The starting design is a nanobody of 115 residues, set against a helical surface of a DUF86 domain-containing protein from Actinomycetes. All structures and binding effects here are model predictions, and experiments might show otherwise.

Target sequence: MVDETRVSRLLLALSEELGFLAEEAAAPVARQQDRAVRRGVKYALATAVEACVDIAHHVCASEGWGPLNNNAHSMLVLSRHGVLSADLAGRMSRAVGFRNVLVHEYIEVDEELVTARLADHGDLHEFAAAVAEFVTRSAER

Starting nanobody: EVQLVESGGGLVQTGDSLRLSCAASGSLFGLLFMAWFRQAPGKQRELVARVYGYGGTDYADFAKVRFTISRDTAKQTVYLQMSSLRPEDTAVYYCAVLVGLRRYWGQGTQVTVSS

Predicted complex (target, then binder):
């Protein structure tokens, strides 16, 4: 059974990173180009995707939908069981790939891609909603 | 904790427009989306449209062209603008919000579209 307390904590952590990203996406260009801000944005993007992966792994483990091959595979498994649409699972798998670049490539990441992801992180919001809907539907049964 | 009050339903004719409103009271901290669902007699409740906390929207196929969801964040209010209404749009329309893992429903407002 899904641990609602753990999912709630992970959703809260994700929500805080998404709030930060939304604020910085709305900030003036000069602030968005500040080096410290850009580092914070990269950290928030990586941390937000990590929270999504942690949620996906927990749901899969709790439902017995394993074993998982890797973090991106967890998104496909959620789709096969109807938690995510196929389209959202594809977008989330690409988000995992992007997070891997942020974490393992130091500061050599493509800055245009960081800017694009700051401007468009709707996939992470949709993931949170899809998982929360799944968990609330399961609790109602 | 969260209470939802819908308004704006009623009896209208085919082709008319109608705007539904839903005001939320209580804390929306952790809001994932605000949404409209509908339930026609003898049918399952179905999503009409939702607006996520970040502002992105989703629509059911039947609603994509004729309906618009919007939100006034300061008033914690979600709207559904319905145009070119048809008899098949007749249903009880429900406001819903998802906050964290808690789903809240309004009481519903009847929309009846006569031919």
């Amino acid at each position: 059974m899904v641990d609602e307390t753990r999912v709630s904590r992970l959703l809260l952590a994700l929500s805080e990173e998404l709030g930060f990203l939304a604020e910085e996406a709305a900030a003036p260009v000069a602030r968005q180009q500040d080096r410290a801000v850009r580092r914070g944005v990269k950290y928030a993007l990586a941390t937000a995707v990590e929270a999504c992966v942690d949620i996906a792994h927990h749901v899969c483990a709790s439902e017995g939908w394993g074993p998982l091959n890797n973090n991106a595979h967890s998104m496909l498994v959620l789709s096969r069981h109807g938690v995510l649409s196929a389209d959202l699972a594809g977008r989330m798998s690409r988000a995992v790939g992007f997070r891997n670049v942020l974490v393992h490539e130091y500061i050599e990441v493509d800055e245009e891609l960081v800017t694009a992801r700051l401007a468009d992180h709707g996939d992470l919001h949709e993931f949170a909603a899809a998982v929360a809907e799944f968990v609330t539907r399961s609790a109602e049964r | 904790e969260v209470q939802l009050v819908e308004s704006g339903g009623g009896l209208v004719q085919t082709g008319d427009s109608l705007r539904l409103s839903c005001a939320a009271s209580g804390s929306l901290f952790g809001l994932l989306f605000m949404a409209w669902f509908r339930q026609a007699p003898g049918k399952q409740r179905e999503l009409v449209a939702r607006v996520y906390g970040y502002g992105g929207t989703d629509y059911a196929d039947f609603a994509k062209v004729r309906f618009t969801i919007s939100r006034d964040t300061a008033k914690q209010t979600v709207y559904l603008q319905m145009s070119s209404l048809r008899p098949e749009d007749t249903a009880v329309y429900y406001c819903a919000v998802l906050v964290g893992l808690r789903r809240y429903w309004g009481q519903g407002t009847q929309v009846t579209v006569s031919s």

Numbering runs sequentially along each chain, without an antibody numbering scheme. In the binder's CDR1, F29 rests on target L12, L32 on target A128 and A129, and F33 on target A129 and E133. In CDR2, R50 forms a salt bridge with target E133, Y52 lies against target E126 and A129, and Y54 meets target G122 and H125 while hydrogen bonding to E126. In CDR3, L98 covers target A132 and E133, L101 nestles among target E4, V7, L11, A132 and V135, and R103 also pairs with E133.

Each round makes a mutation in the binder and compares the variant with the parent, the best design up to that point.

## Round 1: L101F

Does L101F compromise binding? Yes, predicted binding is severely compromised. The parent's leucine fits among target E4, V7, L11, A132 and V135, whereas the phenylalanine variant has no reliable pose. A rigid ring may be a poor match for this largely aliphatic patch.

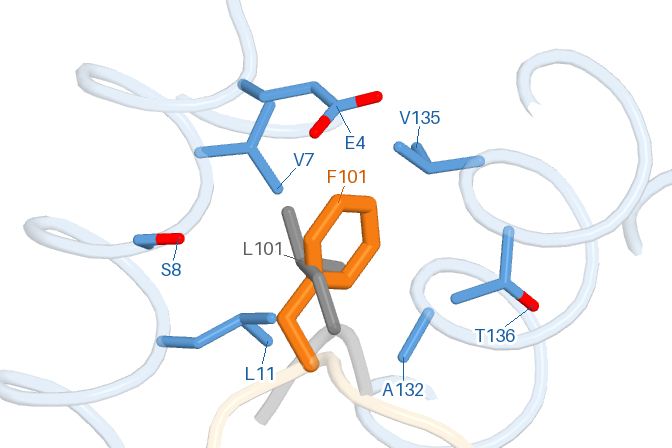
L101F laid onto the parent's pose near target V7, L11, A132 and V135, with the old side chain gray, the new one orange and target residues blue. Dashes in these pictures mark polar contacts in a single prediction; the discussion ignores those that don't recur across predictions.

## Round 2: L101M

What effect does L101M have on affinity for the target? Predicted affinity decreases sharply. Methionine keeps target L11, A132 and V135 and reaches S8, but lets go of E4 and V7. Binder Y52 gains target H125, while binder L32 and L98 lose target A129 and E133, respectively. Hydrophobicity alone seems insufficient here, and leucine's branched shape probably matters.

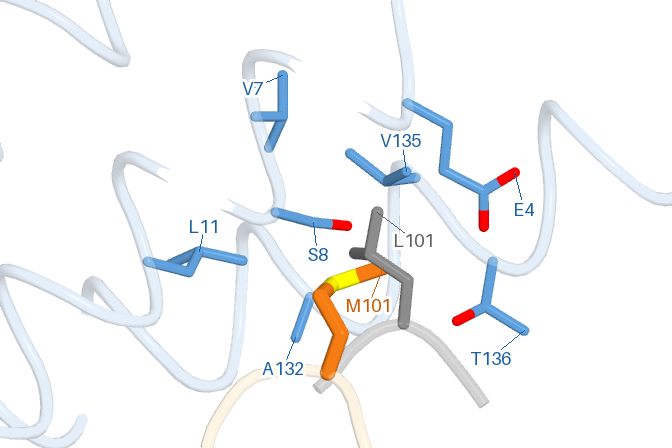
L101M with target E4, V7, S8, L11, A132 and V135.

## Round 3: G30R

Should G30R be considered a downgrade from the parent? No, it is essentially a lateral move in predicted binding. Glycine has no steady target contact, while arginine leans on target L12, and binder R103 gains a salt bridge to target E140. The cost of placing a charged, flexible side chain beside a leucine may offset these additions. The parent keeps G30.

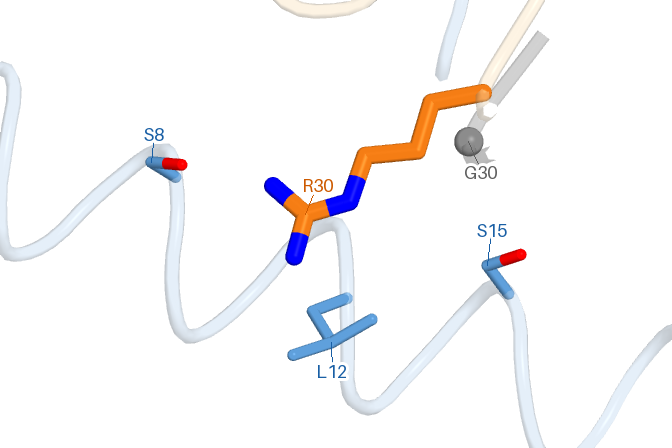
G30R with target S8, L12 and S15.

## Round 4: L101Y

What happens to affinity when L101Y is introduced? Computed affinity falls. The pose shifts, and tyrosine touches target S8 and L11, giving up leucine's hold on E4, V7, A132 and V135. Binder F29 slides from target L12 to E16, G19 and F20, and binder L32 and L98 lose target A129 and E133. The ring apparently cannot be accommodated without moving the nanobody.

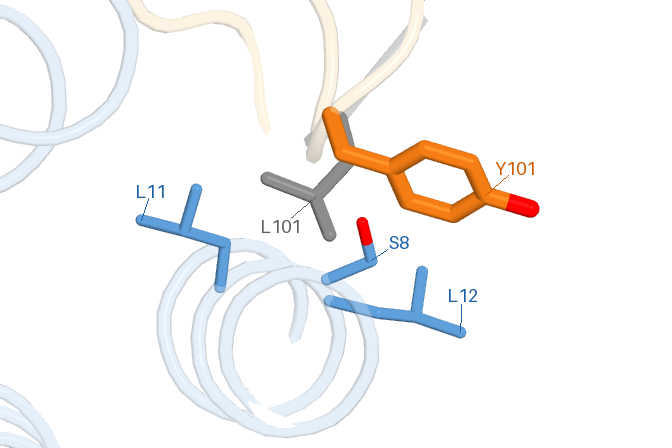
L101Y with target S8, L11 and L12, the old binder laid onto the new pose.

## Round 5: R103G

Is binding preserved in the R103G variant? No, it is predicted to be reduced. The salt bridge to target E133 disappears, and glycine makes no lasting contact in its place. Binder L101 picks up target S8, but binder L98 loses E133. The cause could be the missing charge pair, a floppier CDR3, or both.

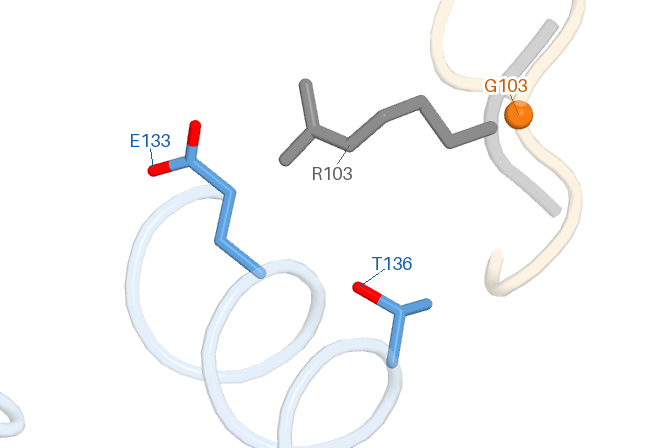
R103G with target E133 and T136.

## Round 6: F33Y

Does F33Y compromise binding? No, modelled binding is intact. Tyrosine still lies on target A129, and its hydroxyl allows a hydrogen bond to E133 in place of phenylalanine's packing there. The exchange looks even, perhaps because both the hydroxyl and the carboxylate must shed water to pair. F33 stays in the parent.

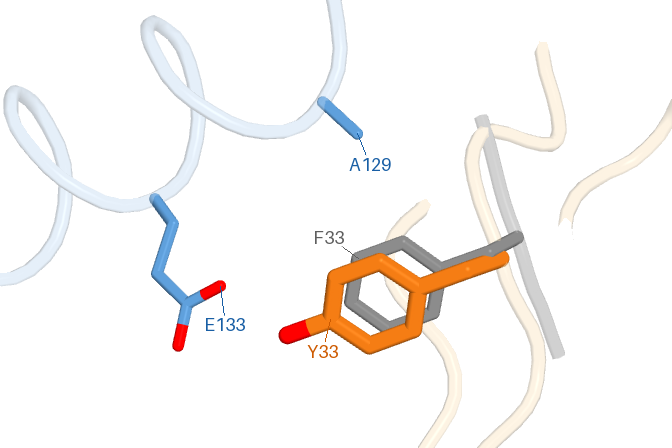
F33Y with target A129 and E133.

## Round 7: Y54T

How does Y54T affect affinity? Predicted affinity decreases greatly. Tyrosine lies against target G122 and H125 and hydrogen bonds to E126; with threonine, no dependable pose emerges. Threonine also has a hydroxyl, but it presumably lacks the reach and flat surface to do either job.

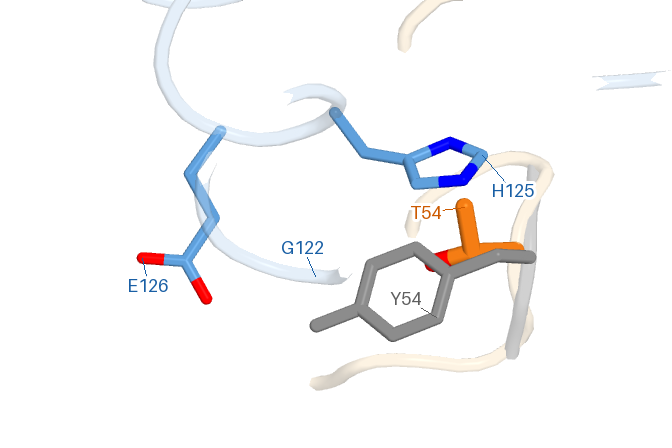
Y54T laid onto the parent's pose, with target G122, H125 and E126.

## Round 8: Y54F

Is Y54F a downgrade from the parent? Yes, the prediction makes it a downgrade. The ring stays on target H125, but the hydrogen bond to E126 and the contact with G122 are gone, and binder L98 loses target E133. Since only the hydroxyl has been removed, that group appears to make a real contribution.

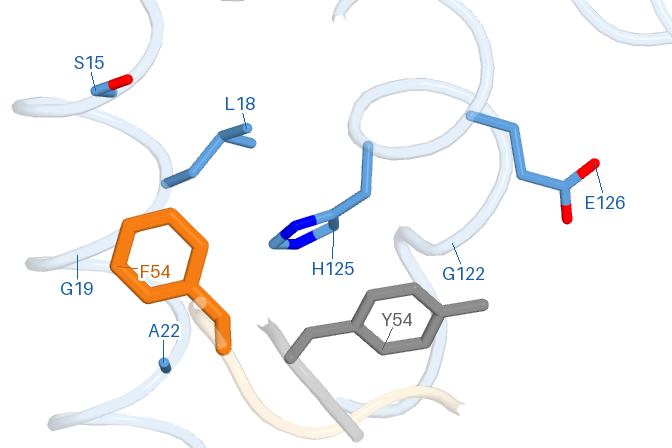
Y54F with target G122, H125, E126 and neighboring residues.

## Round 9: Y52I

What happens to affinity when the binder carries Y52I? Computed affinity falls steeply. The parent's tyrosine spreads over target E126 and A129, and the isoleucine variant cannot be placed with confidence. A shorter, branched side chain probably fails to cover this stretch of helix as a flat ring does.

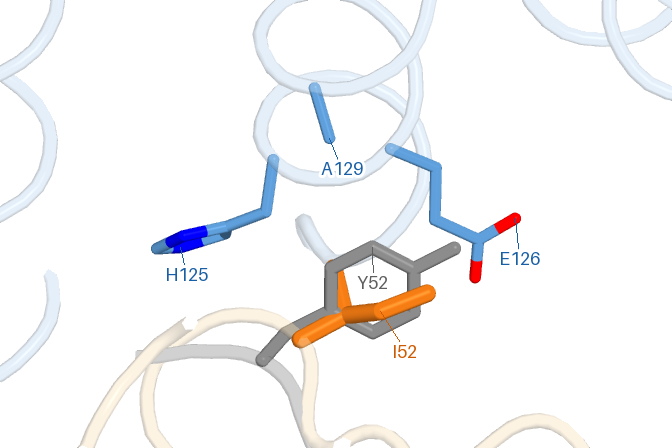
Y52I laid onto the parent's pose, with target H125, E126 and A129.

## Round 10: Y54W

Is binding preserved with Y54W? No, modelled binding is reduced. Tryptophan retains the packing against target G122 and H125 but makes no hydrogen bond to E126. Together with threonine and phenylalanine, this suggests that the position needs both a ring and a donor placed where tyrosine puts it.

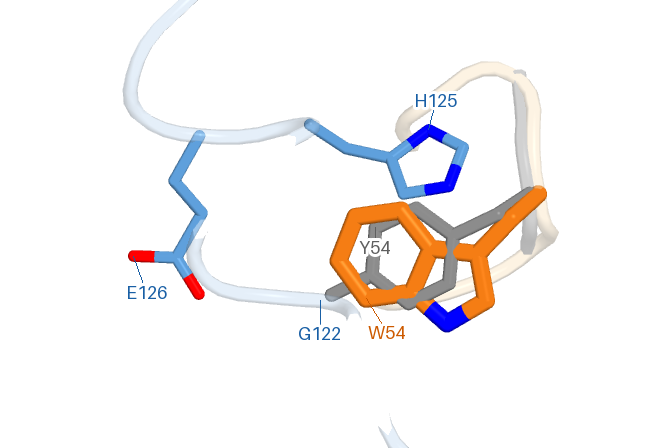
Y54W with target G122, H125 and E126.

## Round 11: G30L

Does G30L compromise binding? It doesn't; it is predicted to strengthen it. Where glycine offers no steady contact, leucine settles against target L12, with no other contacts changing. Arginine reaches the same residue without benefit, so the gain likely comes from pairing one nonpolar side chain with another. The G30L variant becomes the parent.

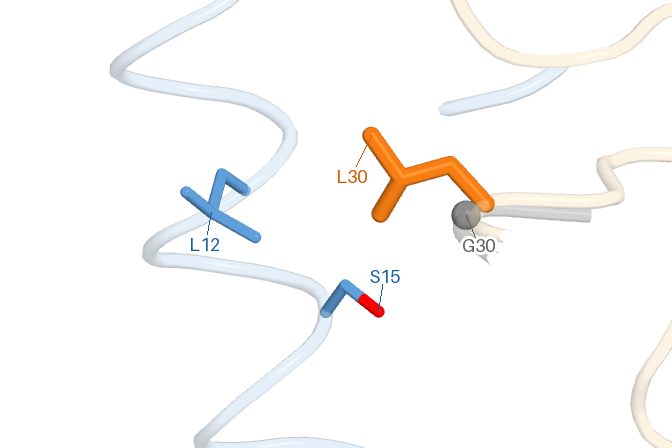
G30L with target L12 and S15.

## Round 12: R103S

What effect does R103S have on affinity? There is no discernible effect on predicted affinity. In this parent, arginine pairs with target E133 but also sits near the positive target R137. Serine only grazes target T136 and E140, so lost attraction and relieved repulsion may cancel. The salt bridge thus looks dispensable, and glycine's earlier cost may reflect flexibility, though that round had a different parent. R103 is retained.

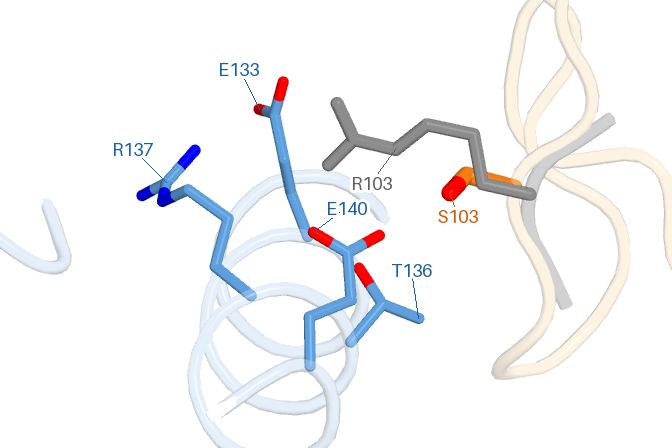
R103S with target E133, T136, R137 and E140.

## Round 13: L32Y

Should L32Y count as a downgrade from the parent? No, it is a predicted upgrade. Tyrosine keeps leucine's contacts with target A128 and A129 and extends to A132. Alanines leave a low, nonpolar surface that plausibly suits a broad ring. Binder Y54 adds packing on target E126, while binder F29, F33 and L101 lose target L12, A129 and V7, respectively. L32Y joins G30L in the new parent.

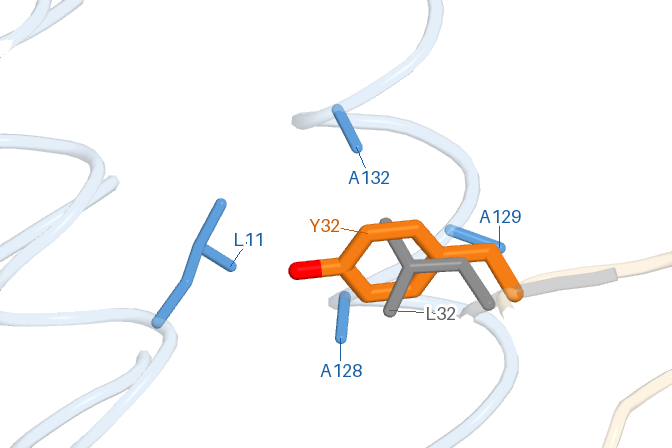
L32Y with target L11, A128, A129 and A132.

## Round 14: F33H

What happens to affinity when F33H is introduced? Modelled affinity falls a long way. Phenylalanine now rests only on target E133, yet replacing it with histidine leaves no trustworthy pose. That contact hardly explains so large a loss. The bigger, less polar ring may also support the surrounding binder loops.

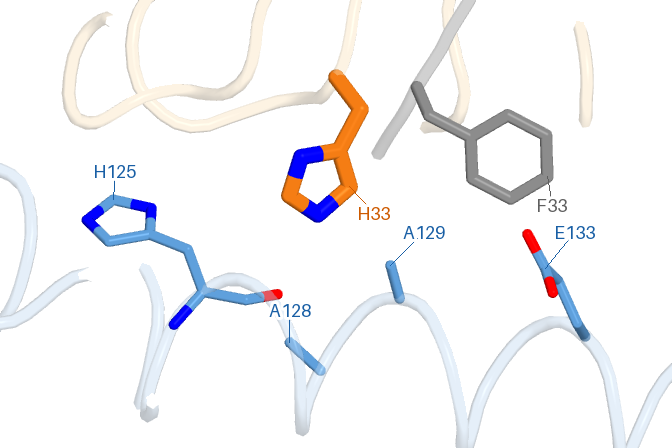
F33H with target H125, A128, A129 and E133.

## Round 15: Y32F

Is binding preserved in the Y32F variant? Yes, it is predicted to be essentially preserved. Phenylalanine covers target A128, A129 and A132 as tyrosine does, and also touches L11. This points to the ring as the useful feature, with the hydroxyl optional. The parent keeps Y32.

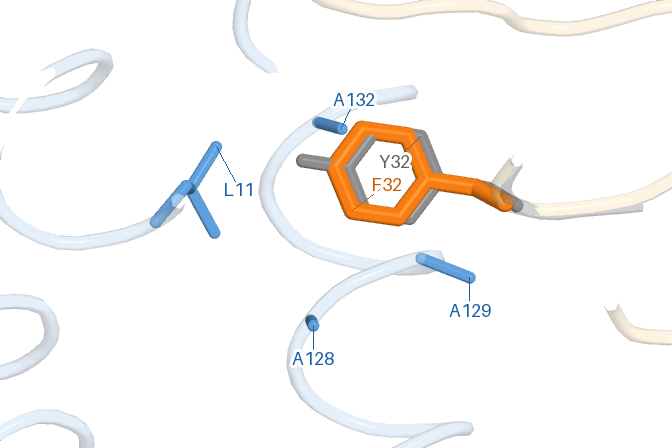
Y32F with target L11, A128, A129 and A132.

## Round 16: F33N

Does F33N compromise binding? Yes, computed binding is badly compromised. Phenylalanine's packing against target E133 gives way to a complex with no reliable arrangement, even though asparagine could in principle hydrogen bond to a glutamate. With tyrosine tolerated and histidine not, the position seems to need a six-membered aromatic ring more than a polar partner for E133.

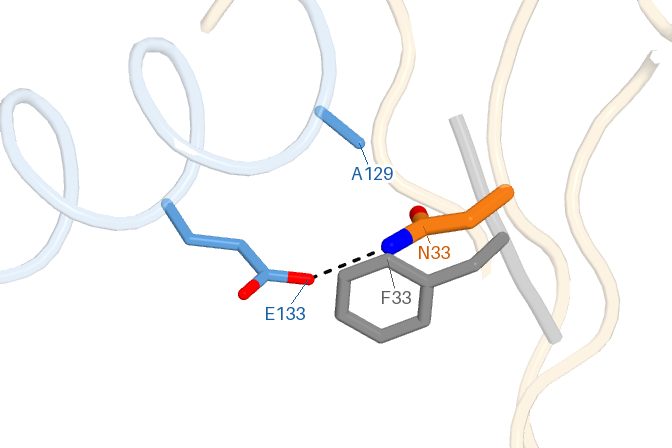
F33N with target A129 and E133.

## Round 17: L101T

How does L101T affect affinity? Predicted affinity decreases markedly. In this parent, leucine lies on target A132 and V135, and its backbone hydrogen bonds to T136. Threonine could offer the same backbone groups, but the variant has no convincing pose. Its smaller, more polar side chain probably covers the patch poorly, reinforcing the impression that leucine's particular size and shape matter.

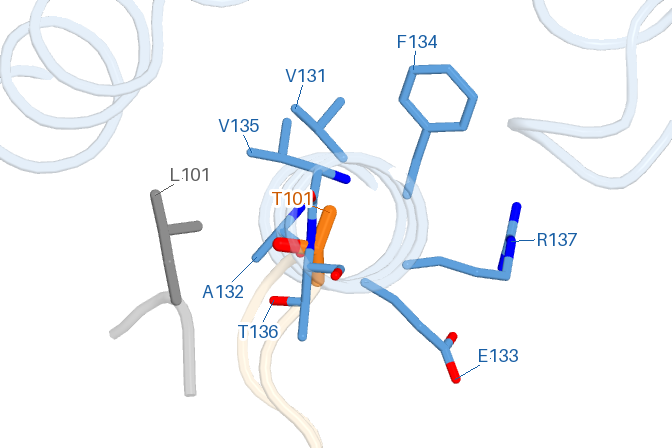
L101T laid onto the parent's pose, with target A132, V135, T136 and their neighbors.

## Round 18: R50Y

Is R50Y a downgrade from the parent? Yes, a downgrade in predicted binding. Tyrosine replaces the salt bridge to target E133 with a hydrogen bond. Binder D58 is no longer close to the similarly charged target E126, but any relief appears too small to compensate. A positive charge seems the better partner for E133 from this position, and R50 stays.

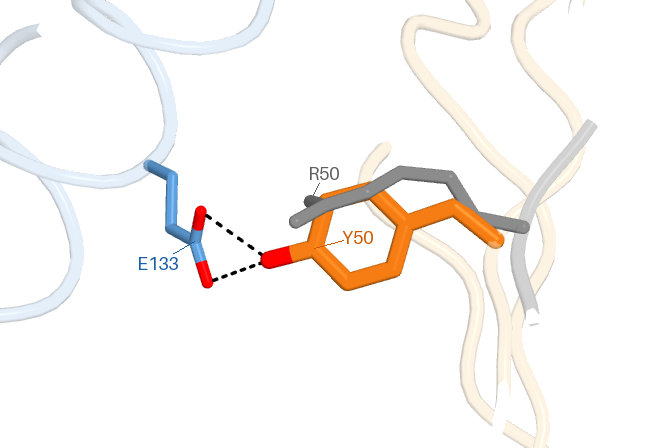
R50Y with target E133.

## The resulting design

Which design comes out best? It is the one carrying G30L/L32Y, which has a confidently modelled interface and is predicted to bind far better than the start.

Final nanobody: EVQLVESGGGLVQTGDSLRLSCAASGSLFLLYFMAWFRQAPGKQRELVARVYGYGGTDYADFAKVRFTISRDTAKQTVYLQMSSLRPEDTAVYYCAVLVGLRRYWGQGTQVTVSS

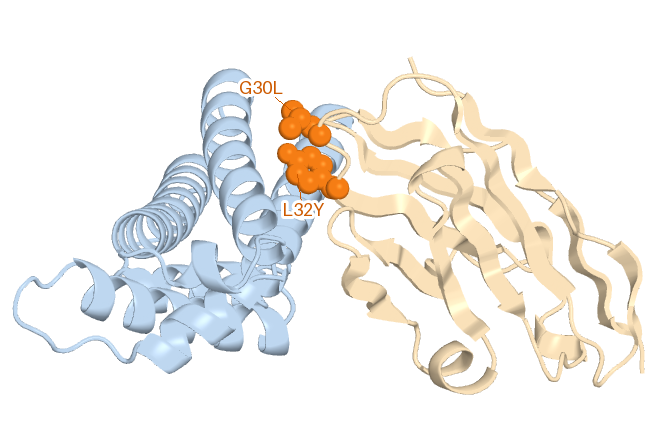
The whole final complex, with the target pale blue, the binder pale orange and the side chains changed from the start as orange spheres.

## What the target wants

What should a binder offer this surface? The predictions favor nonpolar side chains matched in shape to the target's helices. That means leucine at binder position 30 against target L12, tyrosine or phenylalanine at 32 over target A128, A129 and A132, and leucine at 101 against target A132 and V135. Binder L98 also lies on this helix, though it is never varied.

Around the target's glutamates, the predictions favor aromatic rings and well-placed polar groups. Binder position 33 takes phenylalanine or tyrosine beside target E133, and arginine at 50 supplies a salt bridge to the same residue. Tyrosine at 52 covers target E126 and A129, while tyrosine at 54 combines packing on target G122 and H125 with a hydrogen bond to E126. Binder R103 pairs with target E133 and E140 in the final design, although serine is tolerated in an earlier parent.

The predictions argue against aromatic rings, methionine or threonine at binder position 101, histidine or asparagine at 33, isoleucine at 52, tyrosine at 50 and glycine at 103. At 54, they disfavor losing either the ring or its hydroxyl. An added contact is not enough in itself: the modelled gains come where a nonpolar side chain or ring covers more of the target's nonpolar surface while these anchors stay in place.